The target is a DNA-binding, helix-turn-helix domain-containing protein from metagenomes, possibly a single domain of a longer chain.

Target sequence: MTDEVKITRQRGGNHHPLSVRLFILEHLESVGEDYIASMHRAFKDALDRVALEKGRRRRYHKPRYHSFEVKVNMLAREGLVEFTGREEESDRHQFDNWPVKPLRRYYRLK

Starting minibinder sequence: SPELRRRFRELFSRYPEAKRYLFEDDDGRLRYTREDLVEMYREYGEEFSREDEEVVREALAELAS

Backbone model:
Amino acid sequence: MTDEVKITRQRGGNHHPLSVRLFILEHLESVGEDYIASMHRAFKDALDRVALEKGRRRRYHKPRYHSFEVKVNMLAREGLVEFTGREEESDRHQFDNWPVKPLRRYYRLK
Amino acid sequence: SPELRRRFRELFSRYPEAKRYLFEDDDGRLRYTREDLVEMYREYGEEFSREDEEVVREALAELAS
């Protein structure tokens, strides 16, 4: 099901110790459903925890939101996760002129 | 704006990794696109204080002017 091949680049510094793909699948198995920004935060926290456990002075490089979003979308196209139909608007908007309404679109394992 | 630049630096003291969405040139000016600010807000917006949200809103307004 998941791809376990993780190709470490020859150079250091940008090595990622956790597979984004595997993390999403395991995370959704654990919590049932979640939205992309929340999963992204959890992944970044997991990277920081690994860095702490390994005694690293520097934090691992974290993917930007879009890079993480692409992985969720890829898993959906592969039929491994699905949009649940649940959407929530953010409670933090008081002005309609925000350039992007933040929507929480929840995903689960398919 | 020098005031907006100062407020971004305060925001980055609270969220240091958010600065990867912006570019700082040799003169200390912050450069960014609307898309960069939107993406930063998608990643961090739920964590931001009202004050930090206002920094992003003002930056977006400046780009629109």

Nothing here was measured in an experiment: all structures and effects on binding are computed predictions.

The first mutant is p.Gly45Trp, in the binder's third helix, where glycine only grazes target Arg92. Predicted affinity is far higher, and the mutant becomes the parent sequence. The tryptophan lies against target Ser90, Pro102 and Arg104, and its backbone hydrogen-bonds to Arg92. Binder Arg20 gains a hydrogen bond to the target's backbone, while binder Glu43 loses one. The likely explanation is that the broad indole ring covers a surface that glycine left bare.

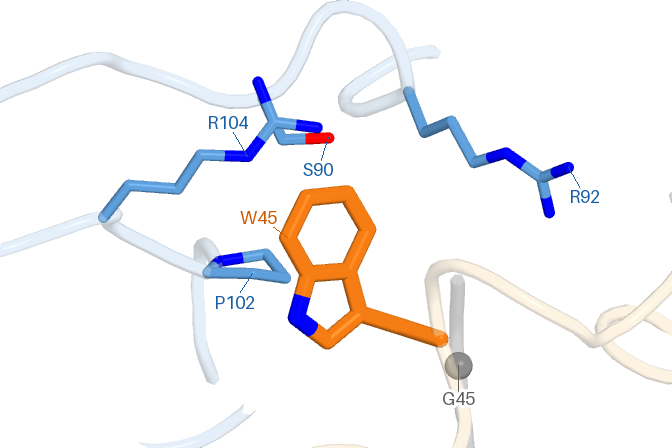
Position 45 in p.Gly45Trp, with the old residue gray, the new side chain orange and target Ser90, Arg92, Pro102 and Arg104 blue. Throughout, dashed lines are the polar contacts of just the one model drawn; the discussion ignores those that don't recur across predictions.

In the fourth helix, p.Val56Thr replaces a valine that rests on target Trp98. This edit is expected to hurt greatly, and it is discarded. No reliable binding arrangement emerges. Threonine has nearly the shape of valine but trades a methyl for a hydroxyl, which suggests that the position needs nonpolar character, either for the interface or for the binder's own packing.

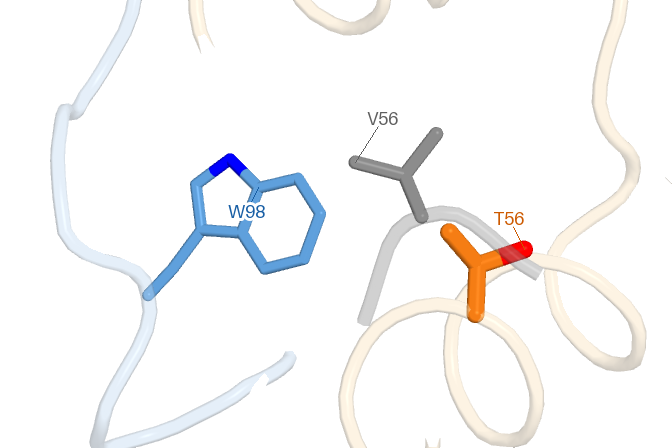
The p.Val56Thr edit, overlaid on the parent complex beside target Trp98.

Next comes p.Tyr21Glu + p.Arg50Ser. Tyr21, in the second helix, leans on target Arg64 and hydrogen-bonds to the backbone of Tyr65, while Arg50, in the fourth, has no regular partner. Predicted affinity is much lower, so the parent sequence stays. The complex cannot be modelled with confidence. Losing the tyrosine's ring and hydroxyl is the more obvious cause, but the two edits are not separated.

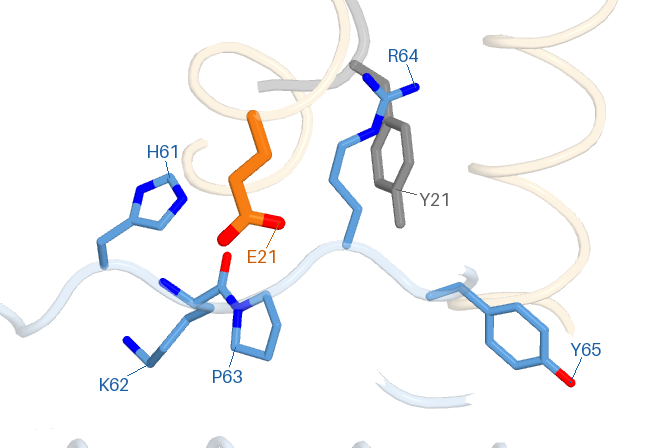
The p.Tyr21Glu edit, overlaid on the parent complex near target Pro63, Arg64 and Tyr65.

The mutant p.Arg20Met + p.Trp45Phe alters two contact points. Arg20, in the second helix, hydrogen-bonds to the backbone of target Lys62 and Pro63, though it sits near the like-charged Lys44; Trp45 covers target Ser90, Pro102 and Arg104. The pair is expected to hurt severely and is dropped. Its placement on the target is uncertain. Methionine cannot donate side-chain hydrogen bonds and phenylalanine covers less area than tryptophan, so either could be responsible.

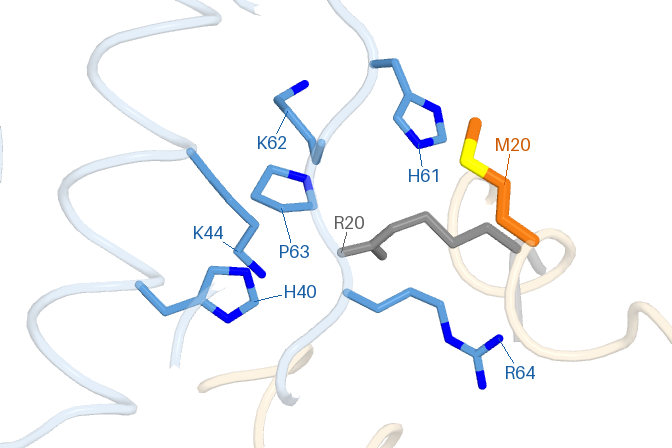
The p.Arg20Met edit, overlaid on the parent complex near target Lys44, Lys62 and Pro63.

With p.Val38Trp + p.Trp45Tyr, the same tryptophan changes together with a third-helix valine that touches target Pro99 and Val100. Predicted affinity is lower, and neither edit is kept. Trp38 spreads across target Trp98, Val100, Lys101 and Pro102. Tyr45 retains target Ser90 and Pro102 but loses Arg104 and the backbone hydrogen bond to Arg92. The wider contact at position 38 may fail to repay that loss, or its bulk may itself be a burden.

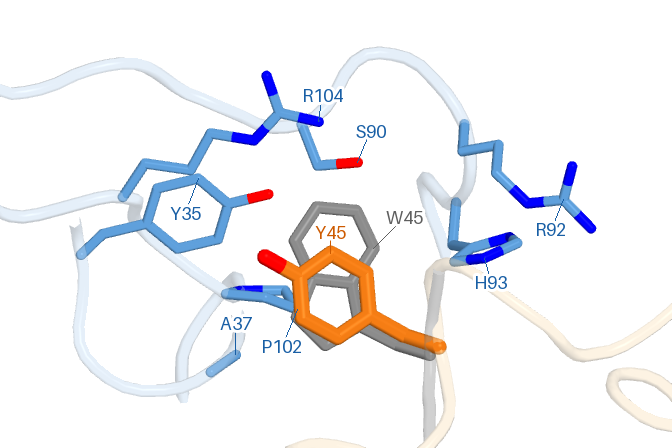
The p.Trp45Tyr edit among target Ser90, Arg92, Pro102 and Arg104.

In p.Tyr44Glu + p.Val56Ala, the third helix gives up a tyrosine that just brushes target Lys44, and the fourth gives up the valine on target Trp98. The result is a far lower predicted affinity, leaving the parent sequence unchanged. There is no dependable model of the complex. Alanine removes nonpolar bulk where threonine also fared poorly, although the tyrosine edit may contribute too.

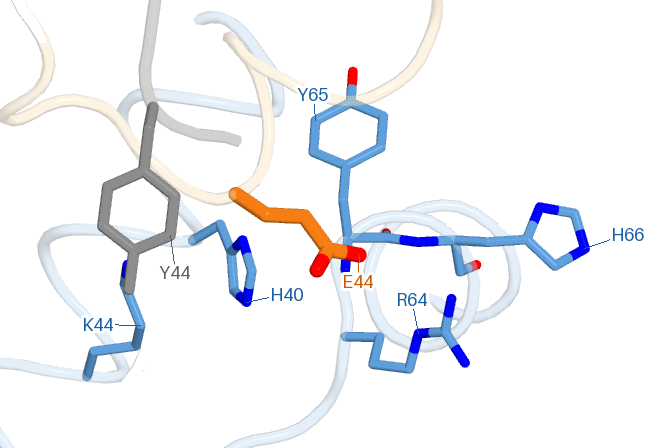
The p.Tyr44Glu edit, overlaid on the parent complex near target His40, Lys44 and Tyr65.

Two third-helix neighbors change in p.Arg42Met + p.Glu43Lys. Both touch target Tyr65; Arg42 also forms a salt bridge with target Glu69, while Glu43 contacts His40 and bridges to Lys44. These edits are expected to hurt badly and are set aside. No convincing bound structure results. Neither salt bridge could survive, and a lysine facing the target's Lys44 would plausibly turn attraction into repulsion.

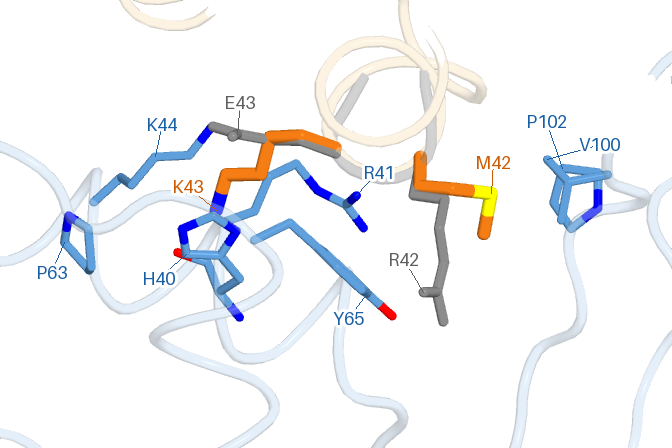
The p.Arg42Met + p.Glu43Lys edits, overlaid on the parent complex near target His40, Lys44 and Tyr65.

The mutant p.Tyr44Asp + p.Leu60Ile combines another change to the tyrosine near target Lys44 with one to a fourth-helix leucine lying on target Trp98 and Pro99. Predicted affinity is again much lower, and the parent sequence is retained. The binder finds no well-defined position. Tyr44's slight contact does not explain this; the ring might support the binder's fold, or the branching of isoleucine might fit poorly.

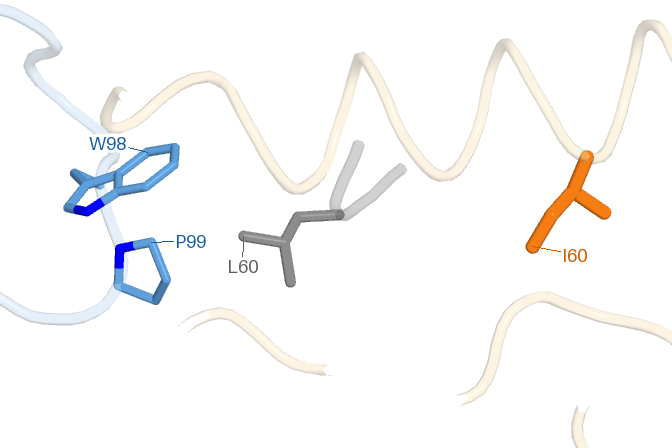
The p.Leu60Ile edit, overlaid on the parent complex beside target Trp98 and Pro99.

On its own, p.Val38Ile adds one carbon to the side chain touching target Pro99 and Val100. Predicted affinity is essentially unchanged, so valine stays. Isoleucine meets the same two residues, suggesting that this nonpolar patch has room for the extra carbon but offers it no reward.

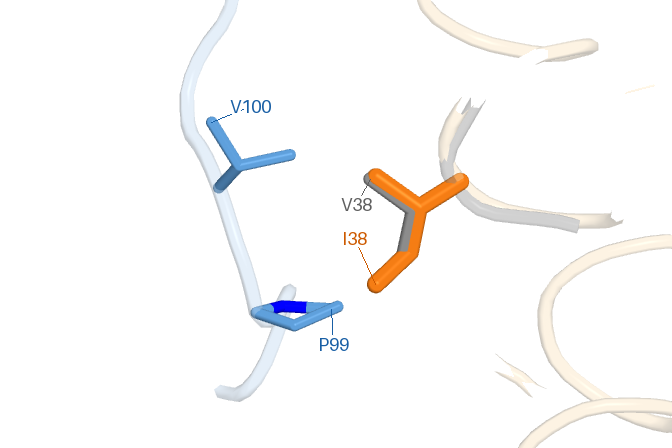
The p.Val38Ile edit beside target Pro99 and Val100.

In p.Tyr44Asp + p.Glu46Gln, the aspartate edit returns with a change to a well-connected glutamate of the third helix. Glu46 rests on and hydrogen-bonds to target Tyr35, and forms salt bridges with Arg41 and Arg104. The combination is expected to hurt heavily and is not adopted. The modelled complex is too uncertain to read. Glutamine keeps the shape but lacks the charge for those bridges, though Asp44 remains an equal suspect.

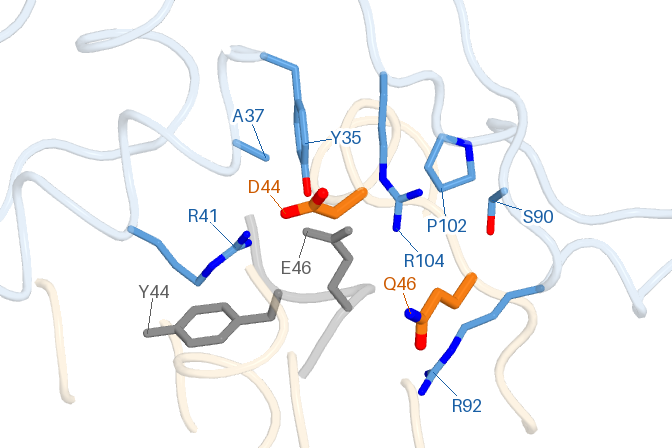
The p.Tyr44Asp + p.Glu46Gln edits, overlaid on the parent complex with target Tyr35, Arg41 and Arg104.

The mutant p.Glu46Gln + p.Arg50Leu pairs the same edit of the doubly bridged glutamate with one at an arginine that lacks a steady target contact. Predicted affinity is far lower, and both edits are discarded. Gln46 keeps its contacts with target Tyr35 but loses both salt bridges, while Leu50 settles against target Arg92. Binder Arg20, Glu39 and Trp45 also lose contacts. The pattern suggests that hydrogen bonding alone cannot replace a negative charge beside two arginines, although the leucine's share is unknown.

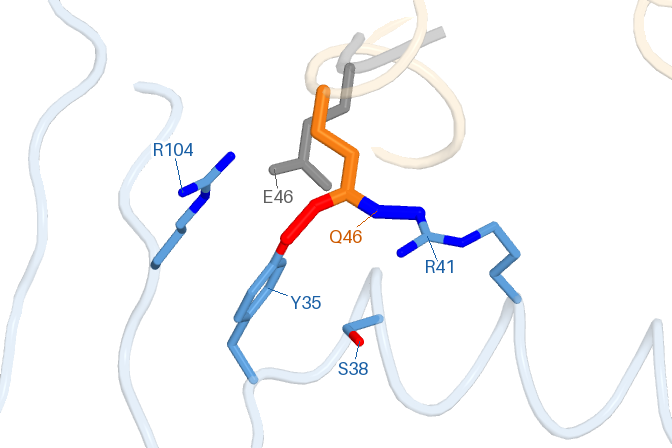
The p.Glu46Gln edit with target Tyr35, Arg41 and Arg104.

Two glutamates change in p.Glu17Asp + p.Glu53Ala. Glu17, in the second helix, bridges to target Arg59 and Lys62 while lying near the like-charged Asp48; Glu53, in the fourth, bridges to target Arg92. Together the edits are expected to help, and this mutant becomes the parent sequence. Asp17 preserves the old contacts, whereas Ala53 gives up its salt bridge and nestles against target His93 and Phe95. Binder Glu39 and Glu46 gain hydrogen bonds involving backbone atoms, though Glu46 loses its bridge to target Arg41. A small side chain may let the helix approach this target loop more closely, but neither edit is tested alone.

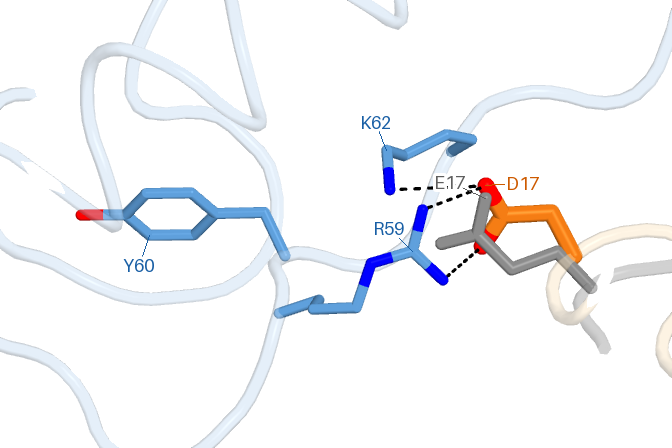
The p.Glu17Asp edit near target Arg59, Tyr60 and Lys62.

Then p.Asp17Glu + p.Leu60Ile lengthens the acid that bridges to target Arg59 and Lys62, and reshapes the leucine on target Trp98 and Pro99. Predicted affinity is about the same, so the parent sequence stands. Glu17 makes the same bridges, Ile60 keeps only Pro99, and binder Glu46 regains target Arg41. Unless the two effects cancel, either acid serves at position 17. That points tentatively to Ala53 for the preceding gain, and to Asp44 for the loss seen earlier alongside Ile60.

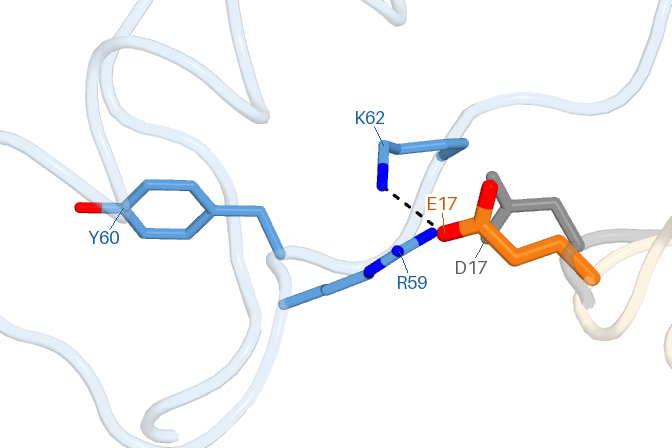
The p.Asp17Glu edit near target Arg59, Tyr60 and Lys62.

In p.Glu39Arg + p.Arg57Gln, the third helix loses a glutamate that bridges to target Arg64 and both touches and hydrogen-bonds to Tyr65 and His66, bonding through their backbone. The fourth helix loses an arginine lying on target Phe95 and Trp98. The edits are expected to hurt a great deal and are not carried forward. Gln57 retains both aromatic contacts, but Arg39 holds no lasting contact at all. Charge reversal is the likelier cause, since arginine would repel the target's Arg64 and cannot accept hydrogen bonds from backbone amides.

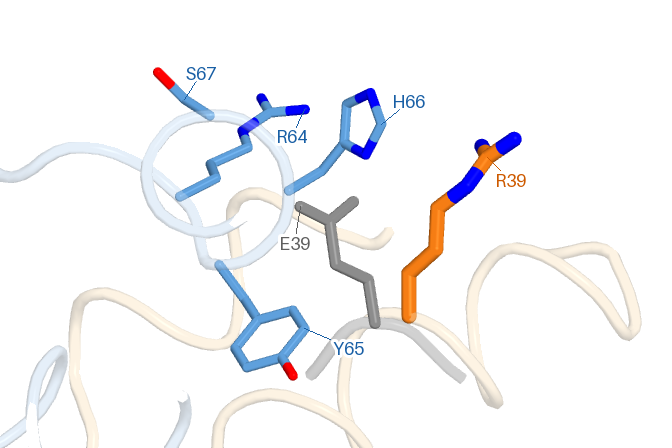
The p.Glu39Arg edit beside target Arg64, Tyr65, His66 and Ser67.

The mutant p.Glu39Asp + p.Val56Leu shortens that same acid at target Arg64, Tyr65 and His66, and enlarges the valine on target Trp98. Predicted affinity is higher, making this the new parent sequence. Asp39 keeps the salt bridge and the hydrogen bond to the His66 backbone, while Leu56 only skims Trp98. Binder Val38 recovers a contact with target Pro99, and binder Tyr41 gains one with Val100 and a hydrogen bond to the Arg92 backbone. The edited residues' own contacts do not explain the gain. A subtle reseating of the helices might, with the credit undivided between the edits.

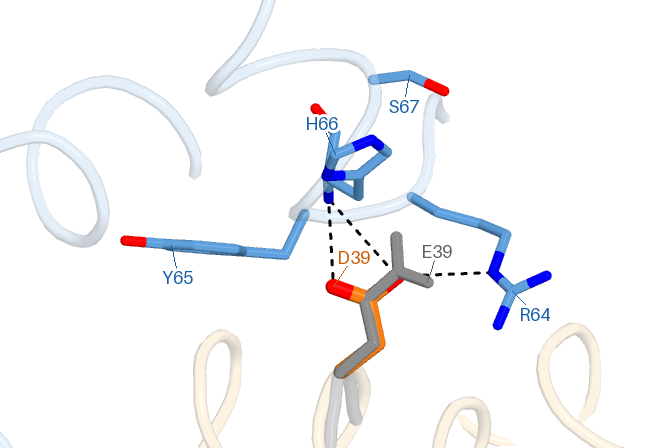
The p.Glu39Asp edit beside target Arg64, Tyr65, His66 and Ser67.

Adjacent third-helix acids are replaced in p.Glu46Gln + p.Glu47Arg. Glu46 now engages target Tyr35, Arg41, Arg92 and Arg104, whereas Glu47 lightly touches Arg41 and Arg92. A much lower predicted affinity leaves the parent sequence in place. No trustworthy complex is obtained. Removing two negative charges and adding a positive one probably suits this arginine-rich surface poorly.

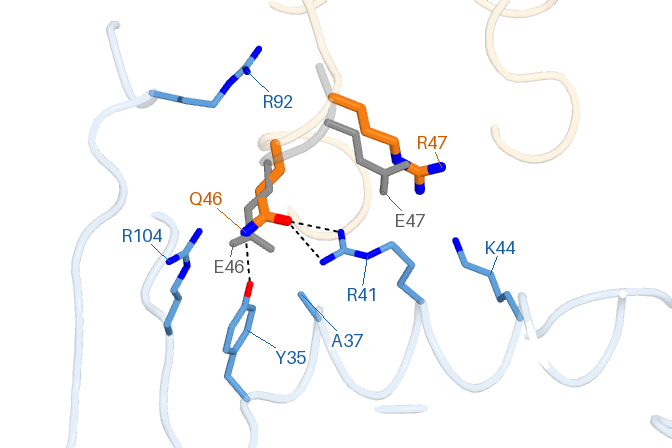
The p.Glu46Gln + p.Glu47Arg edits with target Tyr35, Arg41, Arg92 and Arg104.

With p.Tyr21Asp + p.Tyr44Glu, acids replace the tyrosine at target Arg64 and Tyr65 and the one grazing target Lys44. This is expected to hurt sharply, and the mutant is dropped. How it would sit on the target is unresolved. Acids at these positions accompany a large predicted loss whenever they appear, always with a second edit. Nearby positive charge seems insufficient reason to give up an aromatic ring.

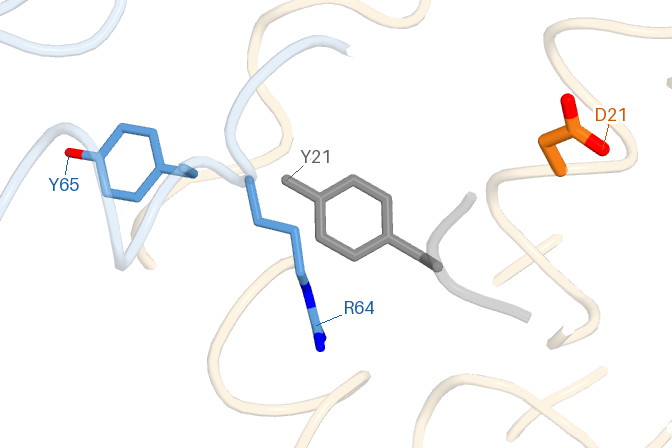
The p.Tyr21Asp edit, overlaid on the parent complex beside target Arg64 and Tyr65.

The single edit p.Glu43Thr removes the glutamate that lies against target His40 and Tyr65 and bridges to Lys44. Predicted affinity is far lower, and glutamate is kept. The model offers no credible binding geometry. Threonine is short, neutral and less comfortable in a helix, so lost reach, charge and helical stability could all contribute. Its poor showing, like that of the mutant carrying Lys43, fits a need for an acid here.

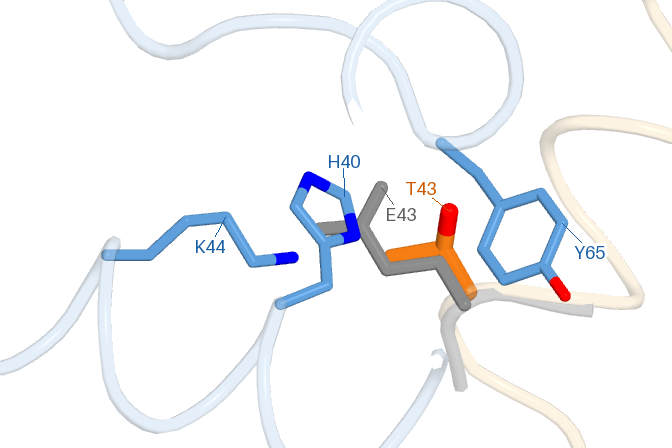
The p.Glu43Thr edit near target His40, Lys44 and Tyr65.

The best design overall carries p.Glu17Asp + p.Glu39Asp + p.Gly45Trp + p.Glu53Ala + p.Val56Leu. Its interface is modelled with confidence, and its predicted affinity is far higher than that of the starting design.

Final sequence: SPELRRRFRELFSRYPDAKRYLFEDDDGRLRYTREDLVDMYREYWEEFSREDAEVLREALAELAS

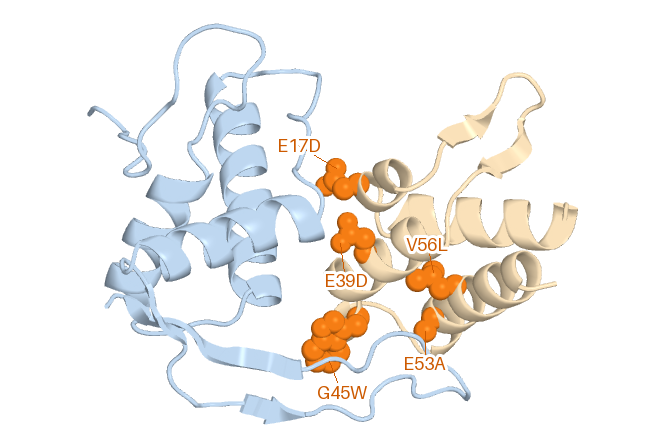
The whole final complex, with the target pale blue, the binder pale orange and the side chains that differ from the start as orange spheres.

The predictions favor a binder whose third helix presents tryptophan at position 45 to target Ser90, Pro102 and Arg104, and whose acids meet the target's positive charges. These are Glu46 at Arg41 and Arg104, Glu43 at Lys44, Asp39 at Arg64, and either acid at position 17 facing Arg59 and Lys62. The best model also keeps binder Arg20, Tyr21 and Tyr41 hydrogen-bonded to the target's backbone.

Along the target loop from His93 to Val100, the predictions favor mostly nonpolar partners: alanine at binder position 53, leucine or valine at 56, and leucine, valine or isoleucine as tried at 38 (valine or isoleucine) and 60 (leucine or isoleucine). They disfavor threonine or alanine at 56, smaller rings at 45, acids in place of Tyr21 or Tyr44, and neutralizing or reversing the charges at 39, 43 and 46. Of these warnings, only those against threonine at 43 and 56 rest on single edits; the others are inferred from pairs.